Side-chain replacements in a nanobody against the Doc toxin

The target is Doc, the death on curing toxin, from a hydrothermal vent metagenome.

Target sequence: MKKYIVEILDNAIVEIENITDYIAEDSVTNALNWYEDITEKIRSLDSMPERCPIADENPYFDFEVHCLLVSDYRVLYRINGNKVEILHIKHPRMNR

Starting nanobody, numbered sequentially rather than by an antibody scheme: QVQLAESGGGLVQPGGSLRLSCSASGGSGPSILSGWYRQAPGKQRELVASIFGVRLNVTNYADSVKGRFTISRDNVEKRVYLEMNNLKPEDTAVYYCNAFVFGENYWGQGTQVTVSS

The predicted pose of the binder on its target:
Amino acid sequence: MKKYIVEILDNAIVEIENITDYIAEDSVTNALNWYEDITEKIRSLDSMPERCPIADENPYFDFEVHCLLVSDYRVLYRINGNKVEILHIKHPRMNR
Amino acid sequence: QVQLAESGGGLVQPGGSLRLSCSASGGSGPSILSGWYRQAPGKQRELVASIFGVRLNVTNYADSVKGRFTISRDNVEKRVYLEMNNLKPEDTAVYYCNAFVFGENYWGQGTQVTVSS
């Protein structure tokens, strides 16, 4: 089975860290659980990353963008050769 | 691969102070939890202090060090510090830096702190 190198790009790293802090304002336990879940799901993209559908945001990009759904969060990524690059973490328009 | 390196250990008299530093290199990913652990000869490794978050900085301390030790983080330099004041002989141990990056734990090699007359 082909394995991909999963990289979280700088903007997405900052977004994950900020979301973690935001959740932790209410519950450190919930923030840690969310962090563990999101990072586990992102790591799973090292195999069969084409399984996820094209993101609704794709028209705003010059390349193909996929969306992985983790709870209410949408992980936007591209497949670039042997790499899966995590571009953004989007969350519902409603405040969390 | 993330690599952690401790510095600042040494020999100090009781009542003295030391500042430990931990730097991270290699690898990348979201980092939300860092800490200091220590292990004295013949004892199990124990948590000394931890800091959660990037800007929120929720800290936790072992009861034996509360009021004497302070953990802090420099997000620009990617460093975690442990300010140790009023050191006691029972603080003698190898101190280890720990970080939780991209969902995995990383450990430094340890730095010796000896509190003795």

All structures and binding outcomes here are computed predictions, not measurements.

Is the V54I design, altered in CDR2, worse at binding than the starting nanobody?

Result: Yes, it is predicted to be far worse. Binder Val54 rests against target Glu17 and makes a backbone hydrogen bond to target Asp21. With isoleucine, the complex cannot be modelled with confidence, so there are no new contacts to compare. The site may lack room for the extra carbon, but that is a guess. The starting nanobody remains the incumbent, the best design so far.

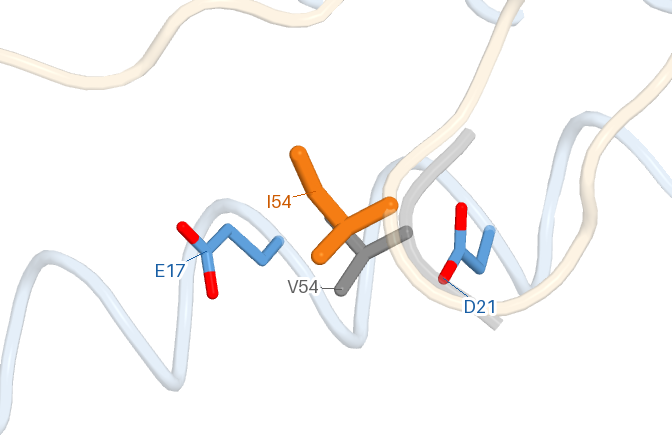
V54I beside target Glu17 and Asp21, with the old side chain gray, the new one orange and target residues blue. Each close-up shows one of several predicted models, with close polar atoms joined by dashes; the text counts only contacts that most of the models share.

I only have budget for designs that improve binding. Does E104N, in CDR3, qualify?

Result: It doesn't; predicted binding goes down. Binder Glu104 lies against target Arg43 and forms a salt bridge with it. Asparagine, shorter and uncharged, only grazes that arginine. Either the lost reach or the lost charge could be responsible, and this replacement cannot separate them. Glu104 stays.

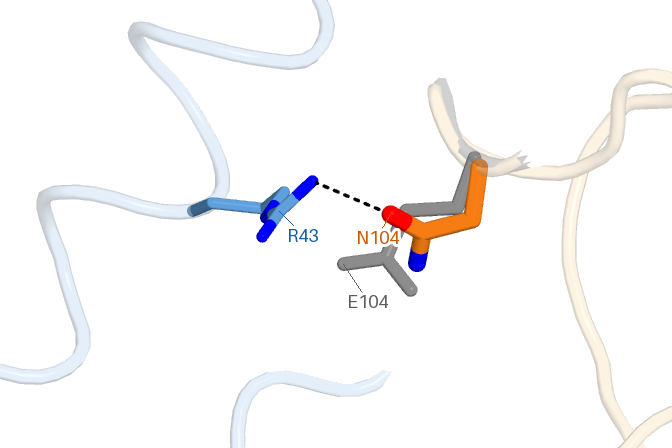
E104N beside target Arg43.

Suppose I introduce F102L in CDR3. What happens to binding?

Result: Predicted binding decreases. Binder Phe102 nestles among target Ile8, Thr39, Ile42 and Arg43, between a strand and a helix. Leucine keeps the backbone hydrogen bonds to target Tyr35 and Arg43 but packs only against Ile8, suggesting that it is too small to span the site. Binder Pro30, Ser31 and Gly103 also lose contacts, and the incumbent stands.

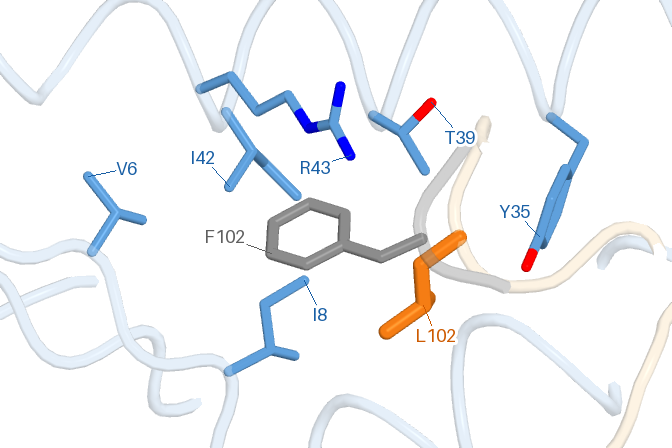
F102L among target Val6, Ile8, Tyr35, Thr39, Ile42 and Arg43.

Would I32V, in CDR1, be considered an affinity-maturing replacement?

Result: Yes, predicted affinity rises greatly. Binder Ile32 sits against Thr20 and Tyr35 on the target's helices. Valine, one carbon smaller, keeps both contacts and adds target Glu17, while neighboring binder Leu33 now meets target Leu32. Trimming the side chain probably lets the loop settle more snugly while preserving its branched, hydrophobic character. This design becomes the incumbent.

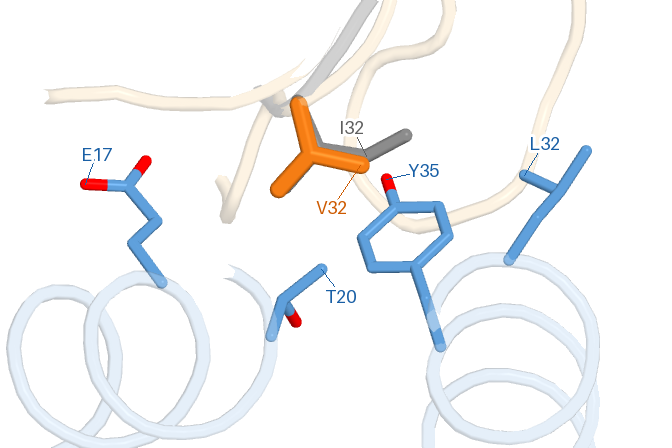
I32V with target Glu17, Thr20, Leu32 and Tyr35.

With Val32 in place, is the F102L design worse at binding than the incumbent?

Result: Yes, far worse in the prediction. The binder's Phe102 here reaches target Val6 as well as Ile8, Thr39, Ile42 and Arg43. Leucine retains only the Ile8 packing and a backbone hydrogen bond to Arg43. Elsewhere, binder Ser31, Phe52 and Leu56 lose contacts. Gains, including a salt bridge from binder Arg55 to target Asp21, apparently cannot compensate, and Phe102 stays.

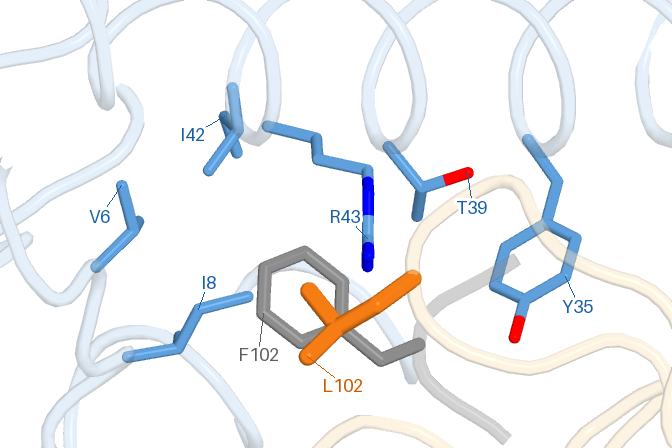
F102L with target Val6, Ile8, Tyr35, Thr39, Ile42 and Arg43.

If only improved binders are worth the expense, does L33T in CDR1 qualify?

Result: It doesn't; predicted binding is about flat. Binder Leu33 makes a hydrophobic contact with target Leu32, whereas the smaller, more polar threonine has no lasting contact with the target. That contact therefore seems dispensable, and is unlikely to be the main reason I32V helps. The incumbent keeps Leu33.

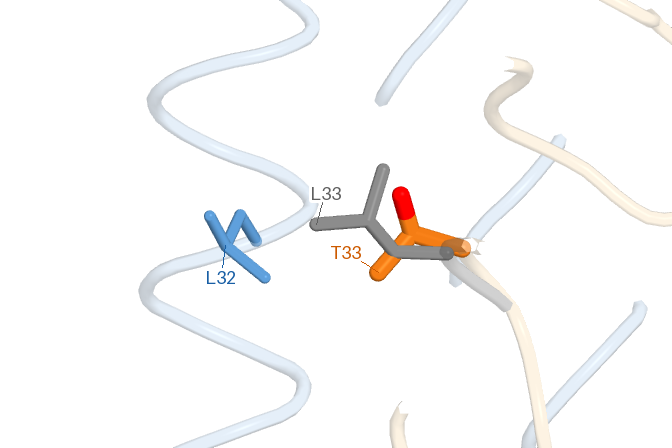
L33T beside target Leu32.

What happens to binding if I introduce G29Y in CDR1?

Result: Modelled binding falls sharply. Binder Gly29 only brushes target Ile13 and Glu17, and tyrosine does no more despite its large ring. Meanwhile, binder Gly103 loses its backbone hydrogen bond to target Tyr35. Glycine allows backbone shapes that other residues resist, so its value may lie in shaping the loop. It is retained.

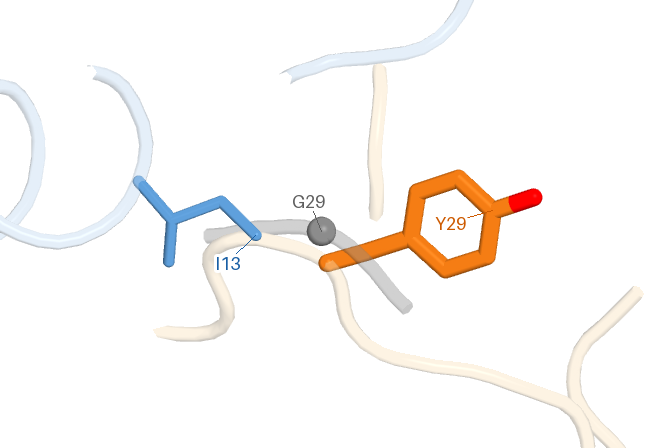
G29Y beside target Ile13.

Would G29T, at the same position, count as affinity maturation?

Result: No, it severely erodes predicted affinity. The glancing contacts of binder Gly29 with target Ile13 and Glu17 give way to a complex too uncertain to interpret. Threonine is much smaller than tyrosine, so a need for glycine's flexibility or minimal size would fit both outcomes. The incumbent is unchanged.

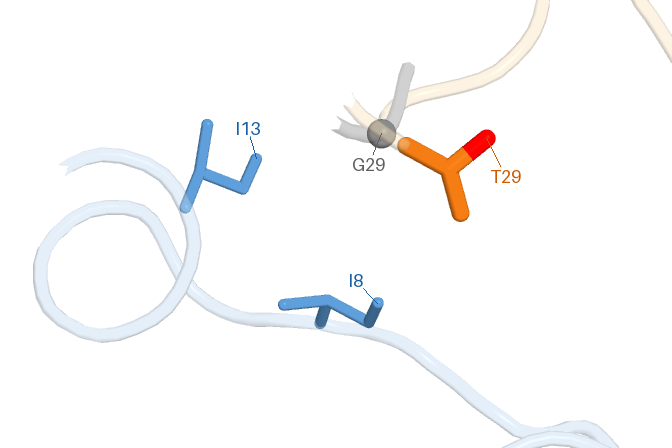
G29T near target Ile8 and Ile13.

Does the P30Y design, altered in CDR1, bind less well than the incumbent?

Result: Yes, it is expected to bind far less well. Binder Pro30 fits against target Ile8, Ile13, Ile16, Glu17 and Tyr35, with a backbone hydrogen bond to Tyr35. Tyrosine engages only Glu17, through packing and a backbone hydrogen bond, and binder Ser31, Val32 and Leu33 all lose contacts. The compact proline ring appears to suit this largely hydrophobic patch, and it stays.

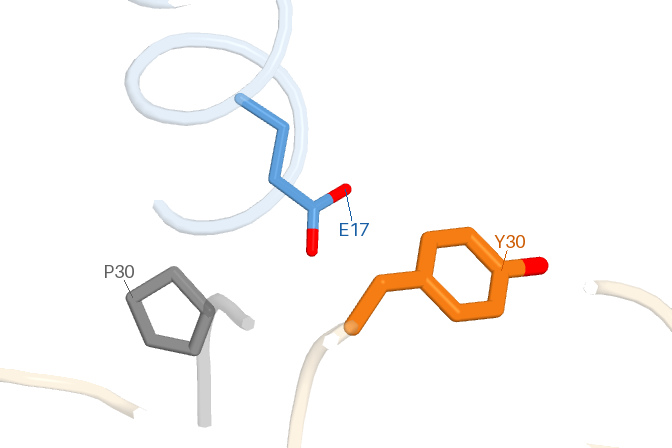
P30Y beside target Glu17, with the old binder laid onto the new pose.

My budget covers only gains in binding. Does S31T, in CDR1, make the cut?

Result: It doesn't; computed binding is about the same. Binder Ser31 makes a backbone hydrogen bond to target Glu17, and threonine preserves it, plausibly because the bond depends little on the side chain. Binder Leu33 loses touch with target Leu32, again at no evident cost. Ser31 is kept.

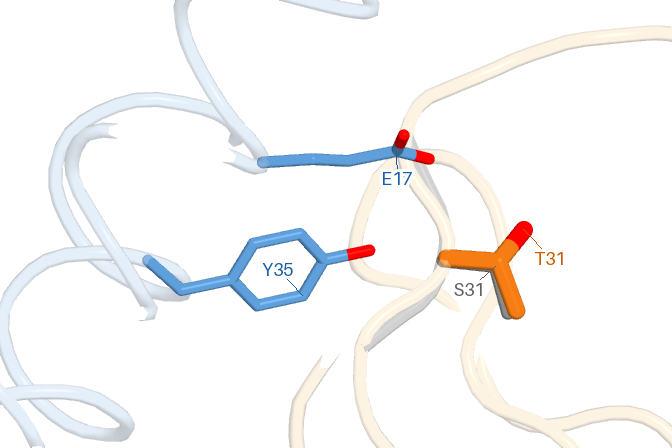
S31T with target Glu17 and Tyr35.

Say I introduce S28K in CDR1. How does binding respond?

Result: Predicted binding increases. Binder Ser28 has no stable contact with the target. Lysine forms a salt bridge with target Asp10 and lies against target Ile13. Its long hydrocarbon stem and positive tip seem well matched to a helix presenting hydrophobic and acidic residues side by side. The incumbent is now S28K+I32V.

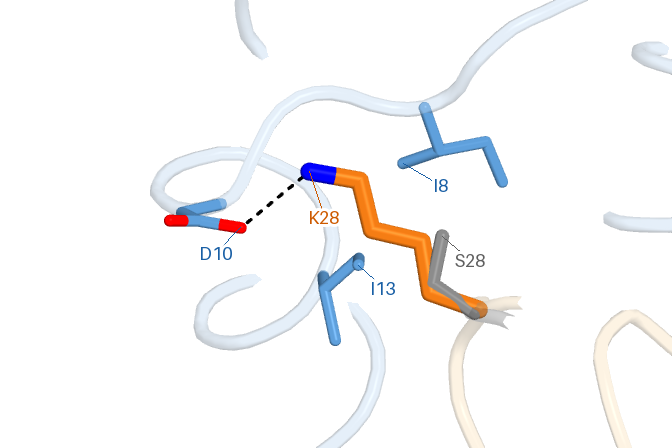
S28K with target Ile8, Asp10 and Ile13.

On the S28K+I32V background, would F102L be an affinity-maturing replacement?

Result: No, predicted affinity drops steeply. Leucine contacts target Ile8 and Thr39 but gives up the ring's packing against Ile42 and Arg43. It adds a backbone hydrogen bond to target Tyr35, and binder Phe100 gains contacts, while binder Pro30, Val32 and Leu33 lose some. On each background tested, leucine seems to underfill this site. Phe102 remains.

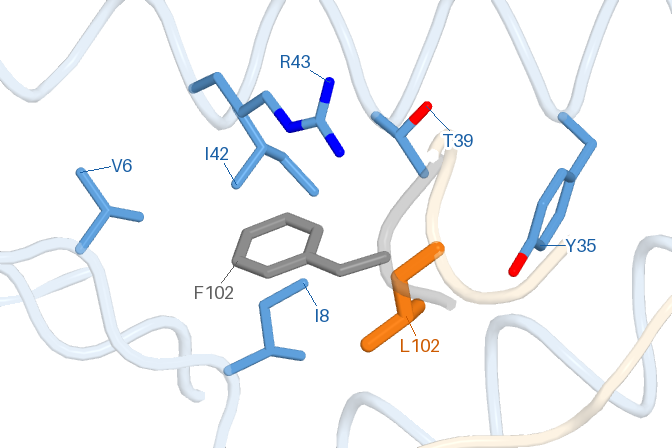
F102L amid target Val6, Ile8, Tyr35, Thr39, Ile42 and Arg43.

Is the E104Q design, altered in CDR3, a weaker binder than the incumbent?

Result: No, they are predicted to be comparable. Glutamine loses the salt bridge of binder Glu104 but still lies along target Arg43. Since the shorter asparagine loses that packing too and fares worse, albeit on an earlier background, reach appears to matter more than charge here. The incumbent keeps Glu104.

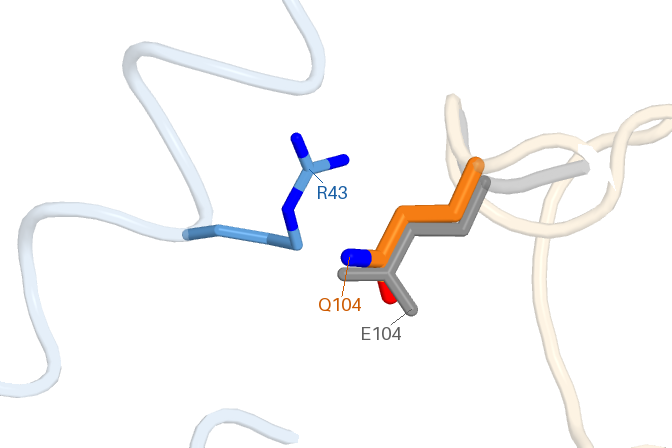
E104Q beside target Arg43.

I can only pay for designs that bind better. Does F100L, in CDR3, qualify?

Result: It qualifies; predicted binding goes up. In the incumbent, binder Phe100 leans on target Tyr35, and leucine does the same, so the contacts do not explain the gain. An aromatic ring is apparently unnecessary at this position. The replacement is carried forward, making S28K+I32V+F100L the incumbent.

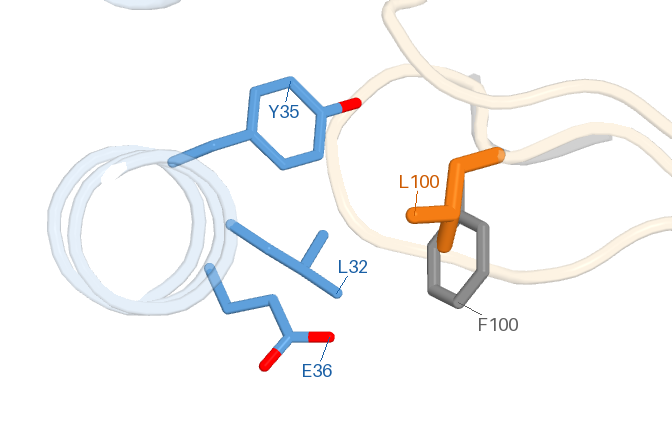
F100L with target Leu32, Tyr35 and Glu36.

If I introduce G29F in CDR1, what becomes of binding?

Result: It decreases greatly in the prediction. Like glycine, phenylalanine merely skims target Ile13 and Glu17. Binder Lys28 comes away from target Ile13, and binder Gly103 loses its backbone hydrogen bond to target Tyr35. As with tyrosine and threonine, adding a side chain may distort the loop. Gly29 stays.

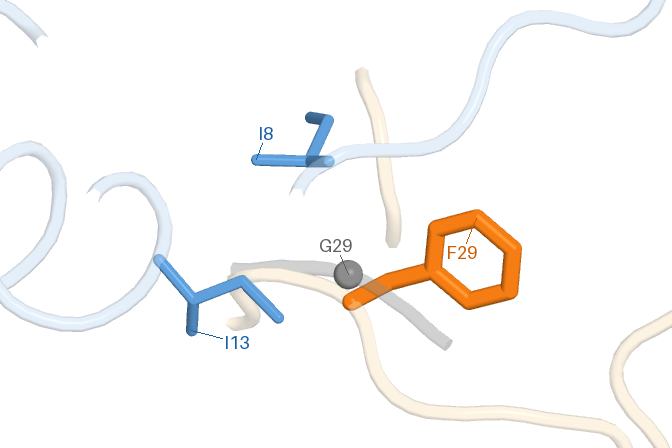
G29F near target Ile8 and Ile13.

Would K28R, in CDR1, mature affinity?

Result: No, predicted affinity stays roughly flat. Arginine preserves the salt bridge that binder Lys28 makes with target Asp10, and trades the packing against target Ile13 for a hydrogen bond to the backbone of target Ile8. A long, positive side chain seems to be the useful shared feature. Lys28 is retained.

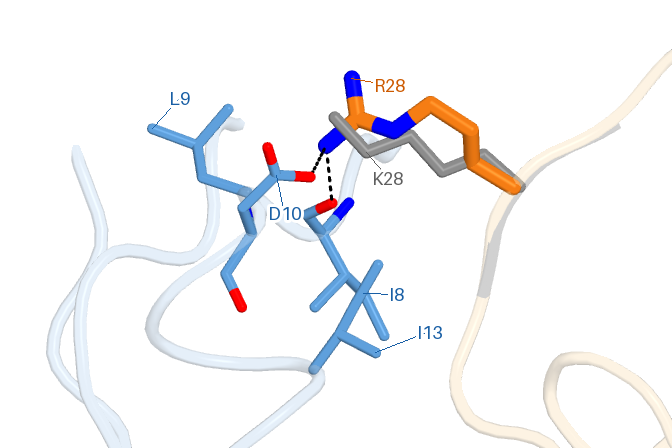
K28R with target Ile8, Leu9, Asp10 and Ile13.

Is the P30S design, altered in CDR1, worse at binding than the incumbent?

Result: Yes, modelled binding is far worse. Serine loses all of binder Pro30's packing and its bond to target Tyr35, making only a backbone hydrogen bond to target Glu17. The interface shifts: binder Lys28 pairs with target Glu7, binder Phe102 leaves target Ile42 and meets Ile13 and Ile16, and binder Ser31 and Val32 lose Glu17. With both small and large replacements faring badly, proline's shape and rigidity probably matter. The incumbent stands.

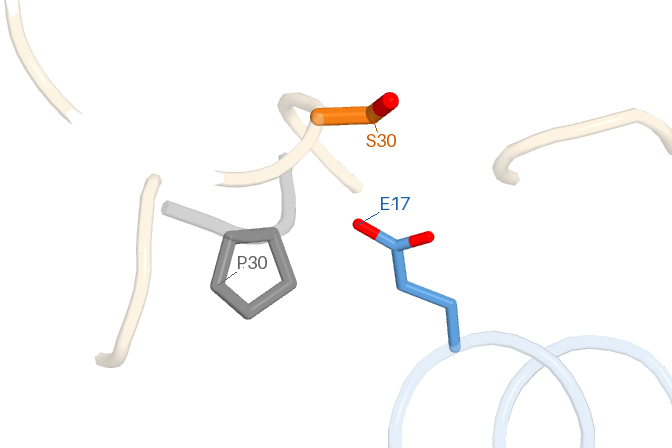
P30S beside target Glu17, with the old binder laid onto the new pose.

The best design overall is S28K+I32V+F100L. It is predicted to bind far better than the starting nanobody, and its interface is modelled with confidence.

Final sequence: QVQLAESGGGLVQPGGSLRLSCSASGGKGPSVLSGWYRQAPGKQRELVASIFGVRLNVTNYADSVKGRFTISRDNVEKRVYLEMNNLKPEDTAVYYCNALVFGENYWGQGTQVTVSS

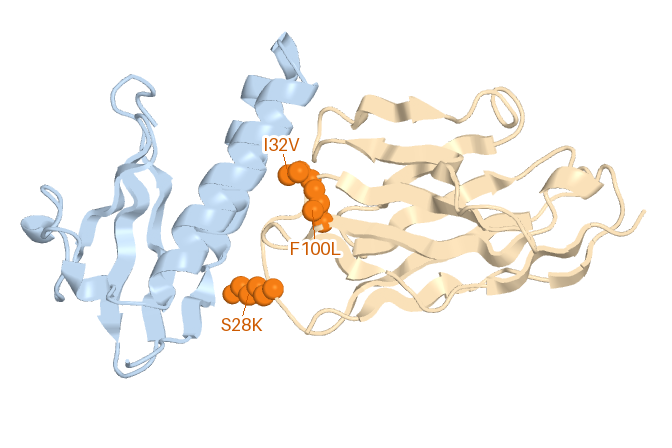
The whole final complex, with the target pale blue, the binder pale orange and the side chains changed by S28K+I32V+F100L as orange spheres.

What does this target want from a binder?

The predictions favor close packing against the target's strand and helices, anchored by proline at binder position 30 and phenylalanine at 102. Around target Tyr35 they prefer modest hydrophobic side chains: valine over isoleucine at binder position 32, and leucine over phenylalanine at 100. They also favor lysine or arginine at binder position 28, facing target Asp10, and glutamate or glutamine at 104, long enough to lie against target Arg43.

In CDR2, binder Phe52 covers target Thr20, Ala24, Val28, Ala31 and Leu32, while binder Val54, Arg55 and Leu56 make backbone hydrogen bonds to target Asp21. Of these binder residues only Val54 is tested, so the preferences of the others remain open.

Binder positions 31 and 33 each tolerate threonine without benefit. The predictions argue against replacing Gly29 or Pro30, enlarging Val54 to isoleucine, reducing Phe102 to leucine, or shortening Glu104 to asparagine.